# Fitting a helical minibinder to corrinoid adenosyltransferase

This site on the corrinoid adenosyltransferase of an Erysipelotrichia bacterium posed a problem of mixed chemistry. Its helices and loops placed nonpolar side chains among charges of both signs, so a binder had to cover oily surface without leaving buried polar groups unpartnered.

Target sequence: MKISTKKGDYLFTDIKNKRVRKDDKIIEALGMIDETIISIIEADSYEDIPYVQEIVEALSAIAGFVSGYKEGFDLSILLTKIEKDIESCPSTFKFNYPYKQKEKIALSNARVKVRALERALVAVNKTEVFYLPFINRLSDFMYCLQVKM

Starting minibinder, 69 residues: NKLDPAGMTEEELYRALQNYSMAAEALERLLKEAKEEGDEEFIEEIEEALKQVKKYIKILKAYLKAKKQ

This is the structural model for those sequences.
């Protein structure tokens, strides 16, 4: 099987002048989405993350939106799913660095990437912010998973 | 802008209002953190986004009120 990279889908790699002015913020956000996806997949490899496929697909779809290939879409069902888990999370966790606890380290890294992504997305678009509730709660979801470990 | 409340059903208006309200909550949490970090440039970006989100919330509430008649 051949994994195809299409140069014709240049919105992720195209640095032509007609797109340069705002593309720096978009390119940065797209890179952050990639980093976030990989960090979540890594965390899932240590201990199953609920809804991980849906979460990765949502982040990929947000990349499509940020790049202009995809219009806004409904995240309400996935948001409701992760919100239920967040509501059941213990509220008394004190932060401790998870030395030598590789599964907690992976979740902490994923949470850090989600938070960095949230900041990058605010910089990209101030008016169409439909994904912010999901991204914001996703960081809480990662935290909750870490607490429950 | 992309928001067109006049063409939206009551259910669509309600869902949009919920989404923008949650976006405002997310932005308020970010604003608190940005202030604690002293990140003045990011504070300005968040406040700009909040202003726009709060404007949309007011508009959506007005249309929902009109449709409940």
């Amino acid at each position: 099987m051949k994994i195809s990279t299409k140069k014709g889908d240049y919105l992720f790699t195209d640095i032509k002048n007609k797109r340069v002015r705002k593309d720096d913020k978009i390119i940065e956000a797209l890179g952050m989405i990639d980093e976030t996806i990989i960090s979540i997949i890594e965390a899932d490899s240590y201990e199953d993350i609920p809804y991980v496929q849906e979460i990765v697909e949502a982040l990929s779809a947000i990349a499509g939106f940020v790049s202009g290939y995809k219009e806004g879409f409904d995240l309400s069902i996935l948001l409701t799913k992760i919100e239920k888990d967040i509501e059941s999370c213990p509220s008394t966790f004190k932060f401790n660095y998870p030395y030598k606890q590789k599964e907690k380290i992976a979740l902490s890294n994923a949470r850090v990437k989600v938070r960095a992504l949230e900041r990058a997305l605010v910089a990209v678009n101030k008016t169409e912010v439909f994904y912010l509730p999901f991204i914001n709660r996703l960081s809480d979801f990662m935290y909750c998973l870490q607490v429950k470990m | 802008n992309k928001l067109d409340p006049a063409g939206m059903t009551e259910e669509e208006l309600y869902r949009a209002l919920q989404n923008y309200s949650m976006a405002a909550e997310a932005l308020e949490r970010l604003l608190k953190e940005a202030k604690e970090e002293g990140d003045e440039e990011f504070i300005e970006e968040i406040e700009e986004a909040l202003k726009q989100v709060k404007k949309y919330i007011k508009i959506l509430k007005a249309y929902l009120k009109a449709k409940k008649q």

All structures and effects on binding described here were computed, not measured. Each variant was built on, and compared with, the best design so far, called the incumbent.

## K2R and A26V

With K2R and A26V, the binder was predicted to bind far more strongly than the starting design. In the N-terminal loop, R2 added a salt bridge to lysine's contact with target E128 and reached target E71. On helix 1, V26 touched target L132 as well as N136. Either charge pairing or fuller packing could have helped, and both swaps were carried forward.

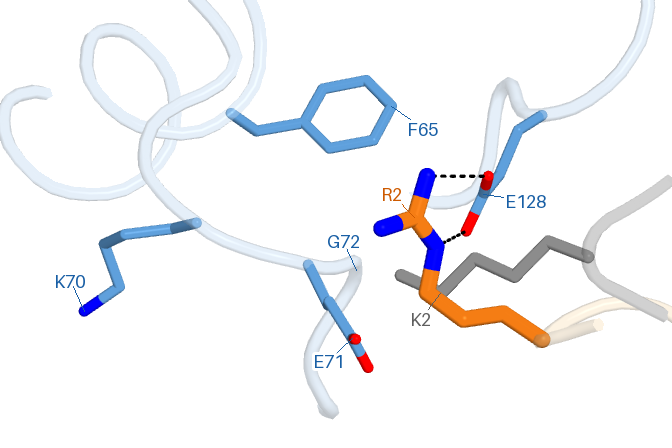
K2R (old side chain gray, new orange) near target E71 and E128 (blue), with the old binder laid onto the new pose. Each close-up shows one of several predicted models, with close polar atoms joined by dashes; only those that persist from model to model count as bonds in the text.

## L27F and I46M

The L27F and I46M swaps were expected to leave the binder much less able to bind. F27 on helix 1 added target K126 to leucine's contacts, while M46 on helix 2 met target V122 and K126, where isoleucine had only grazed V122. The two may have crowded one patch, and binder R2 lost its salt bridge.

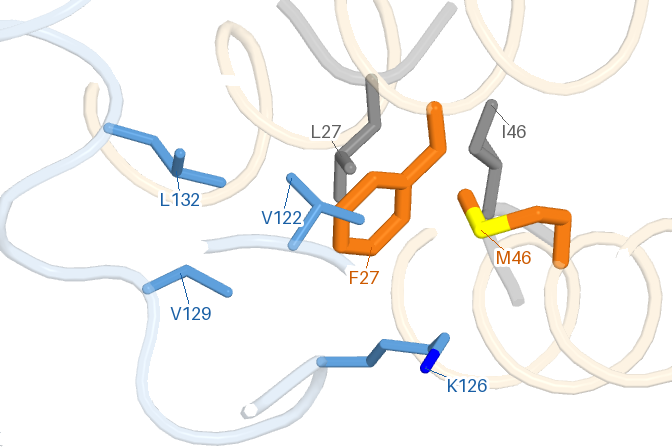
L27F and I46M beside target V122, K126 and L132.

## V26G and Q52N

In the V26G and Q52N variant, the modelled hold on the target was about unchanged. Glycine gave up most of valine's packing, but N52 on helix 2 hydrogen-bonded to the backbone of target K126, and binder R29 regained a salt bridge with target D140. Gains and losses may have cancelled; neither swap was kept.

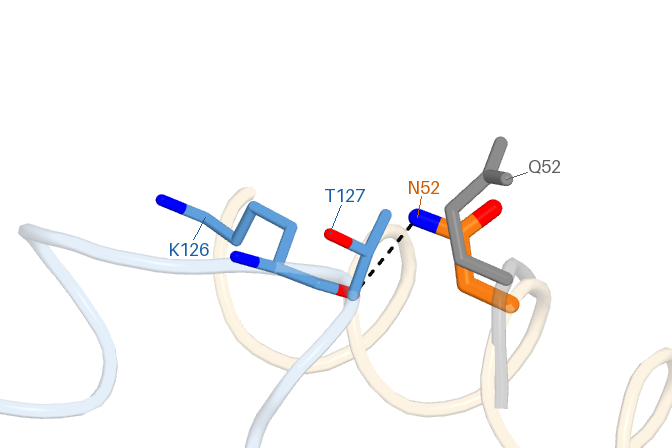
Q52N beside target K126 and T127.

## R2Y and L3V

With R2Y and L3V, predicted binding was weaker than the incumbent's. Tyrosine rested on target T127 instead of the acidic E71 and E128, and the shorter V3 lost most of leucine's contact with target T127 and E128. Lost charge and lost reach were both plausible causes.

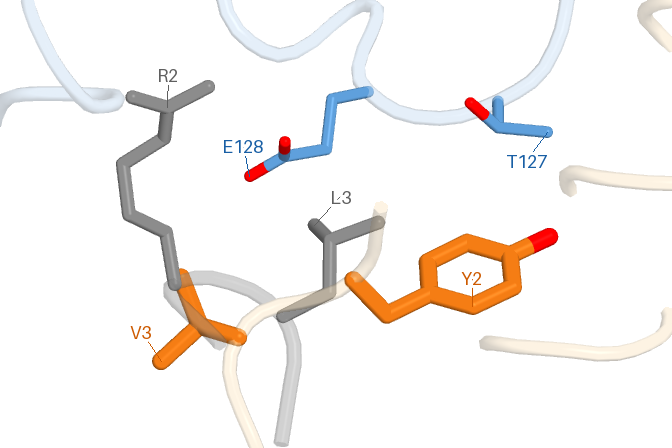
R2Y and L3V near target T127 and E128, with the old binder laid onto the new pose.

## E37D and Q52E

The E37D and Q52E swaps were computed to leave the binder about as able to bind. Shortening residue 37 on helix 1 broke its salt bridge with target R119, while E52 lay against target K126 and T127 as glutamine had. The bridge appeared dispensable, and the incumbent stayed.

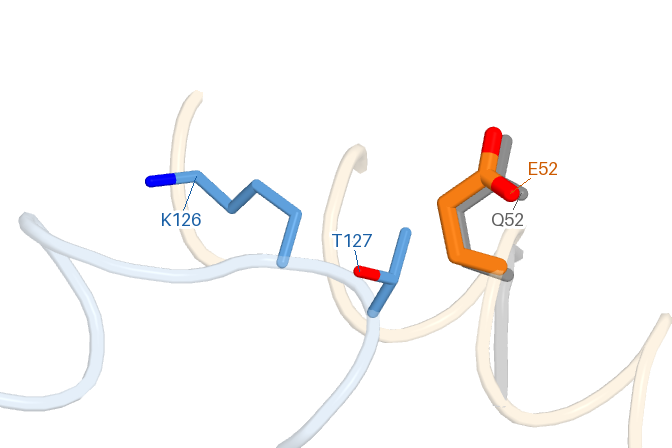
Q52E beside target K126 and T127.

## N19K

In the N19K variant, the predicted hold was far weaker. Lysine on helix 1 still touched target F130 but lacked asparagine's hydrogen bond to its backbone, and binder Y20 lost its bond to target V129. The short amide probably suited this loop's backbone better than a long, charged chain.

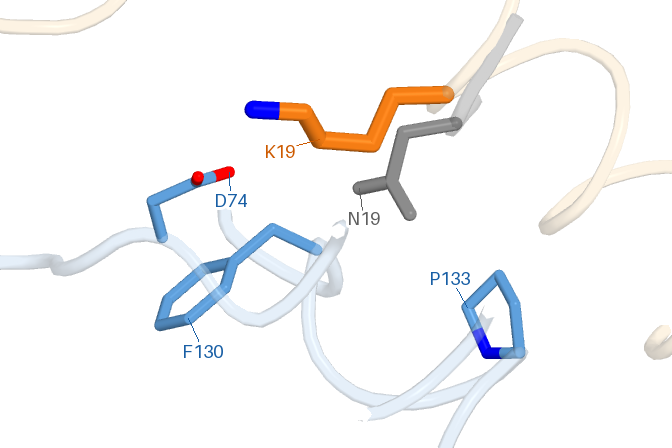
N19K near target D74, F130 and P133.

## A49I

With A49I, the binder was predicted to bind far more weakly. Alanine on helix 2 had sat against target K126; isoleucine instead met target V122, N125 and V129, while the binder's N-terminal loop lost contacts. The extra bulk may have shifted how the binder sat.

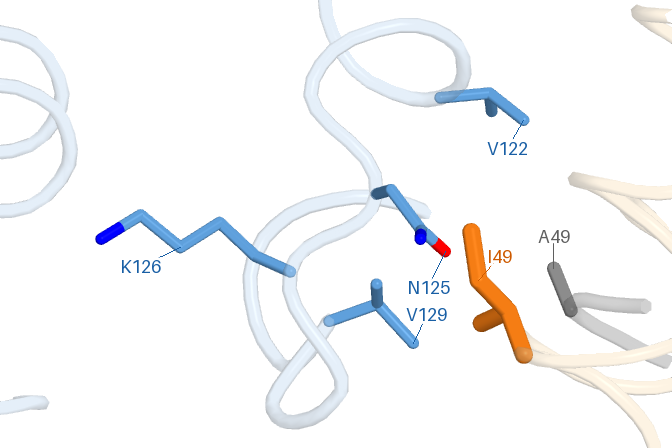
A49I among target V122, N125, K126 and V129.

## F42Y

The F42Y swap was expected to leave the binder better able to bind, and it joined the incumbent. Either ring on helix 2 lay against target R119 and V122, so the contacts did not explain the gain. A hydroxyl may have suited the partly charged surroundings, although no hydrogen bond from it was seen.

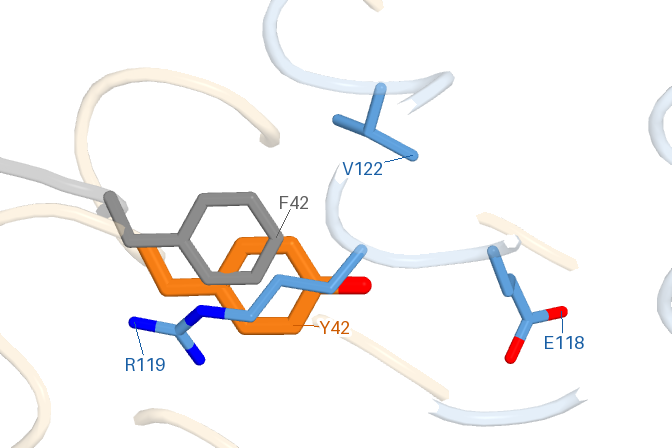
F42Y beside target E118, R119 and V122.

## L3K and A49M

In the L3K and A49M variant, the modelled hold was far weaker than the new incumbent's. K3 lost leucine's contact with target E128. M49 exchanged target K126 for V122, N125 and V129, and binder E45 lost its salt bridge to target K126. The resemblance to A49I suggested crowding, though L3K may have contributed.

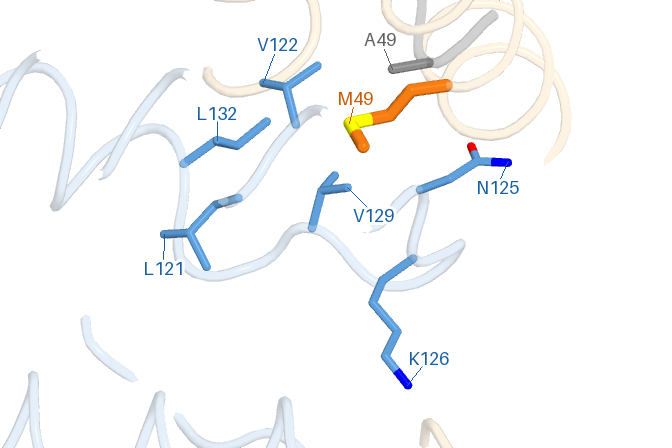
A49M among target V122, N125, K126 and V129.

## A23P and L27A

With A23P and L27A, predicted binding was far weaker, and the binder could not be placed reliably. A23 had touched target P133, and L27 target L132. Proline could have distorted helix 1, while alanine removed nonpolar surface.

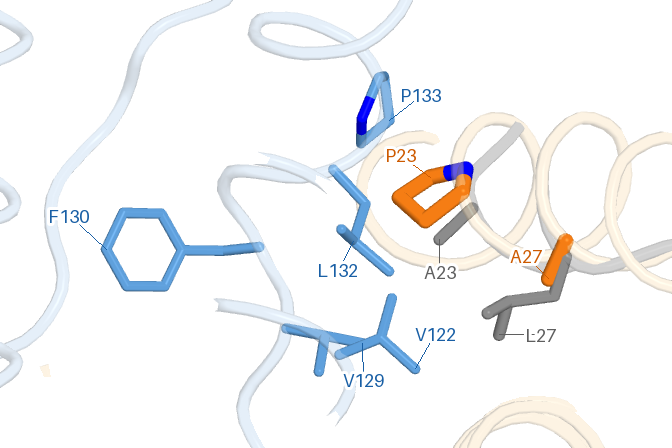
A23P and L27A, laid onto the earlier design's pose, near target L132 and P133.

## V26L

The V26L swap was computed to leave the binder much less able to bind. Leucine reached target L132 in addition to N136, but binder L27 lost its contact with L132, and binder E33 its salt bridge with target R115. The longer side chain seemed to gain at its neighbours' expense.

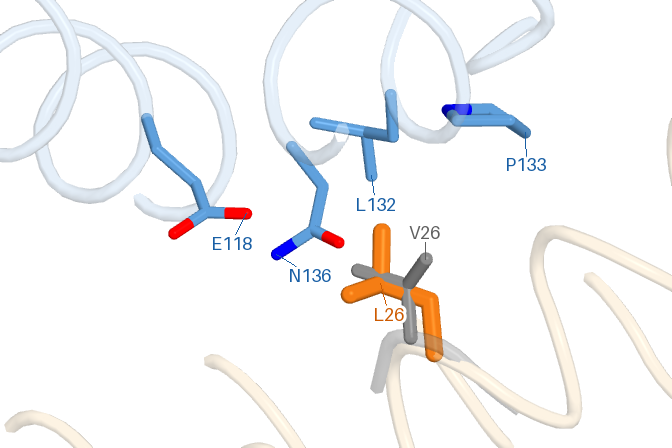
V26L beside target L132 and N136.

## E45K

In the E45K variant, the predicted hold was far weaker. Glutamate on helix 2 had formed salt bridges with target K25 and K126; lysine kept only a contact with target A123. Reversing the charge probably turned attraction into repulsion.

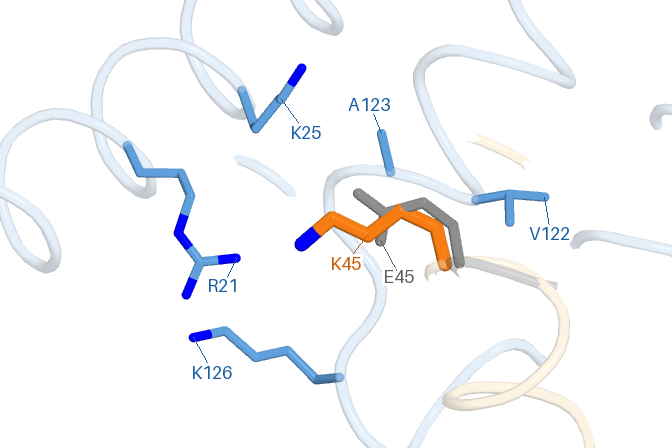
E45K near target K25, A123 and K126.

## L27N and E48Q

With L27N and E48Q, the binder was predicted to bind far more weakly, and its position was uncertain. L27 had covered target L132, while E48 on helix 2 had touched target K126. A polar amide facing leucine was a plausible cost, as was losing an acid beside lysine.

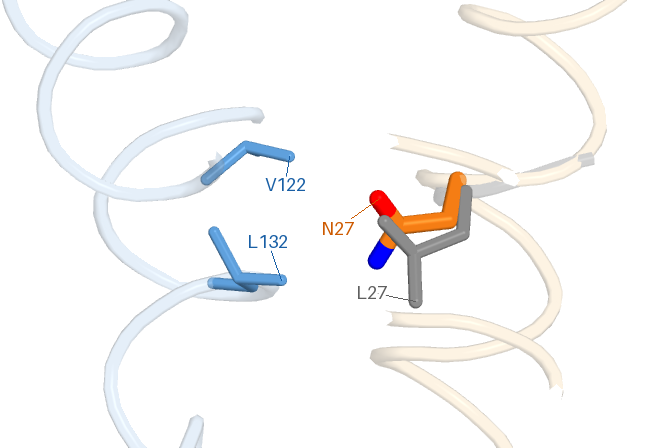
L27N, laid onto the earlier design's pose, near target V122 and L132.

## V26S

The V26S swap was expected to leave the binder much less able to bind. Serine touched target N136 as valine had, but binder Y20 traded target V129 for a hydrogen bond to the T127 backbone. Since glycine had been tolerated alongside Q52N, an ill-suited hydroxyl seemed a likelier cause than small size alone.

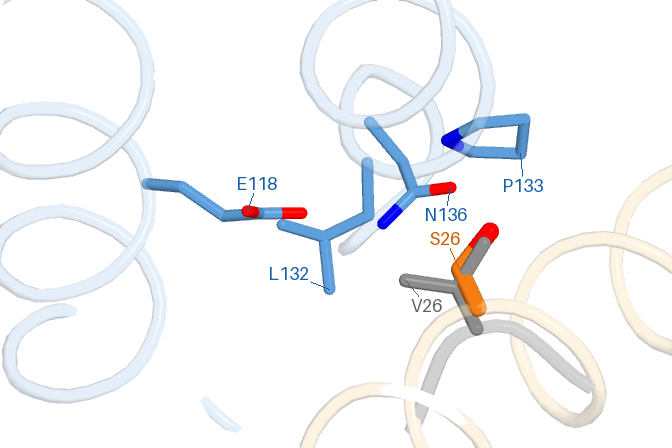
V26S beside target L132 and N136.

## R2E and L30G

In the R2E and L30G variant, the modelled hold was far weaker. R2, which in this incumbent paired with target E71, gave way to a glutamate making only a backbone hydrogen bond to target E128. G30 lost leucine's packing against target E118 and may have loosened helix 1. Their effects could not be separated.

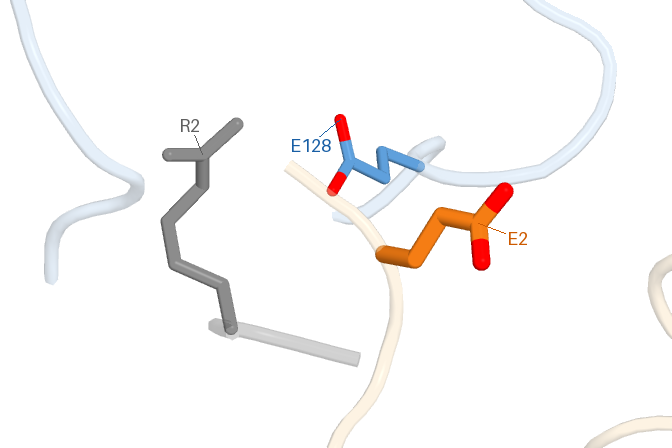
R2E near target E128, with the old binder laid onto the new pose.

## A23V

With A23V, predicted binding was far weaker than the incumbent's. Valine added target V129 and F130 to alanine's contact with P133, but binder Y20 lost its hydrogen bonds to the backbone of both. The branched side chain apparently intruded on the tyrosine's place.

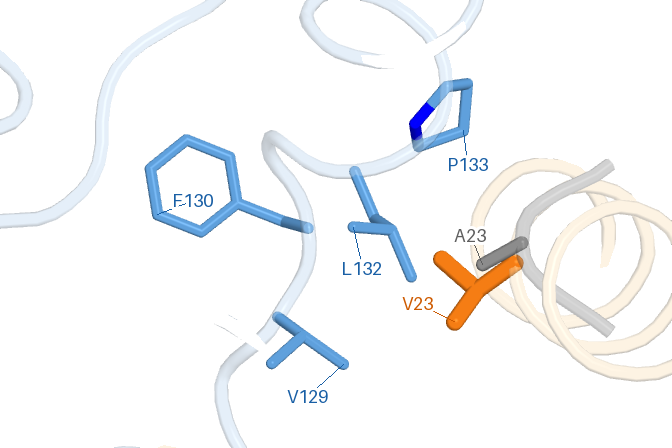
A23V among target V129, F130 and P133.

## K2R, A26V and F42Y together

The best design carried these three swaps and was predicted to bind far more strongly than the start, through a confidently modelled interface.

Final sequence: NRLDPAGMTEEELYRALQNYSMAAEVLERLLKEAKEEGDEEYIEEIEEALKQVKKYIKILKAYLKAKKQ

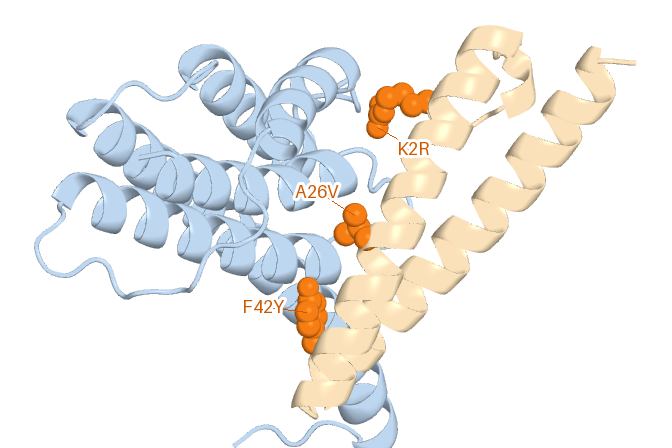
The final complex, target pale blue and binder pale orange, with the K2R, A26V and F42Y side chains as orange spheres.

The predictions favored a closely fitted centre flanked by complementary charges. On binder helix 1, this meant N19 and Y20 hydrogen-bonding to the target backbone at V129 and F130, a small alanine at 23, and valine rather than leucine or serine at 26. Leucines at 3, 27 and 30 supplied packing, though they were changed only in paired swaps. On helix 2, tyrosine was preferred at 42, against target R119 and V122, and alanine at 49.

Among the charges, the clearest preference was for an acid at binder position 45, facing target K25 and K126. Arginine at 2, near target E71 and E128, was supported only by paired swaps, while positions 37 and 52 tolerated conservative changes. The predictions argued against extra bulk at 23 or 49, lysine at 19 or 45, and new contacts gained at the expense of existing hydrogen bonds and salt bridges.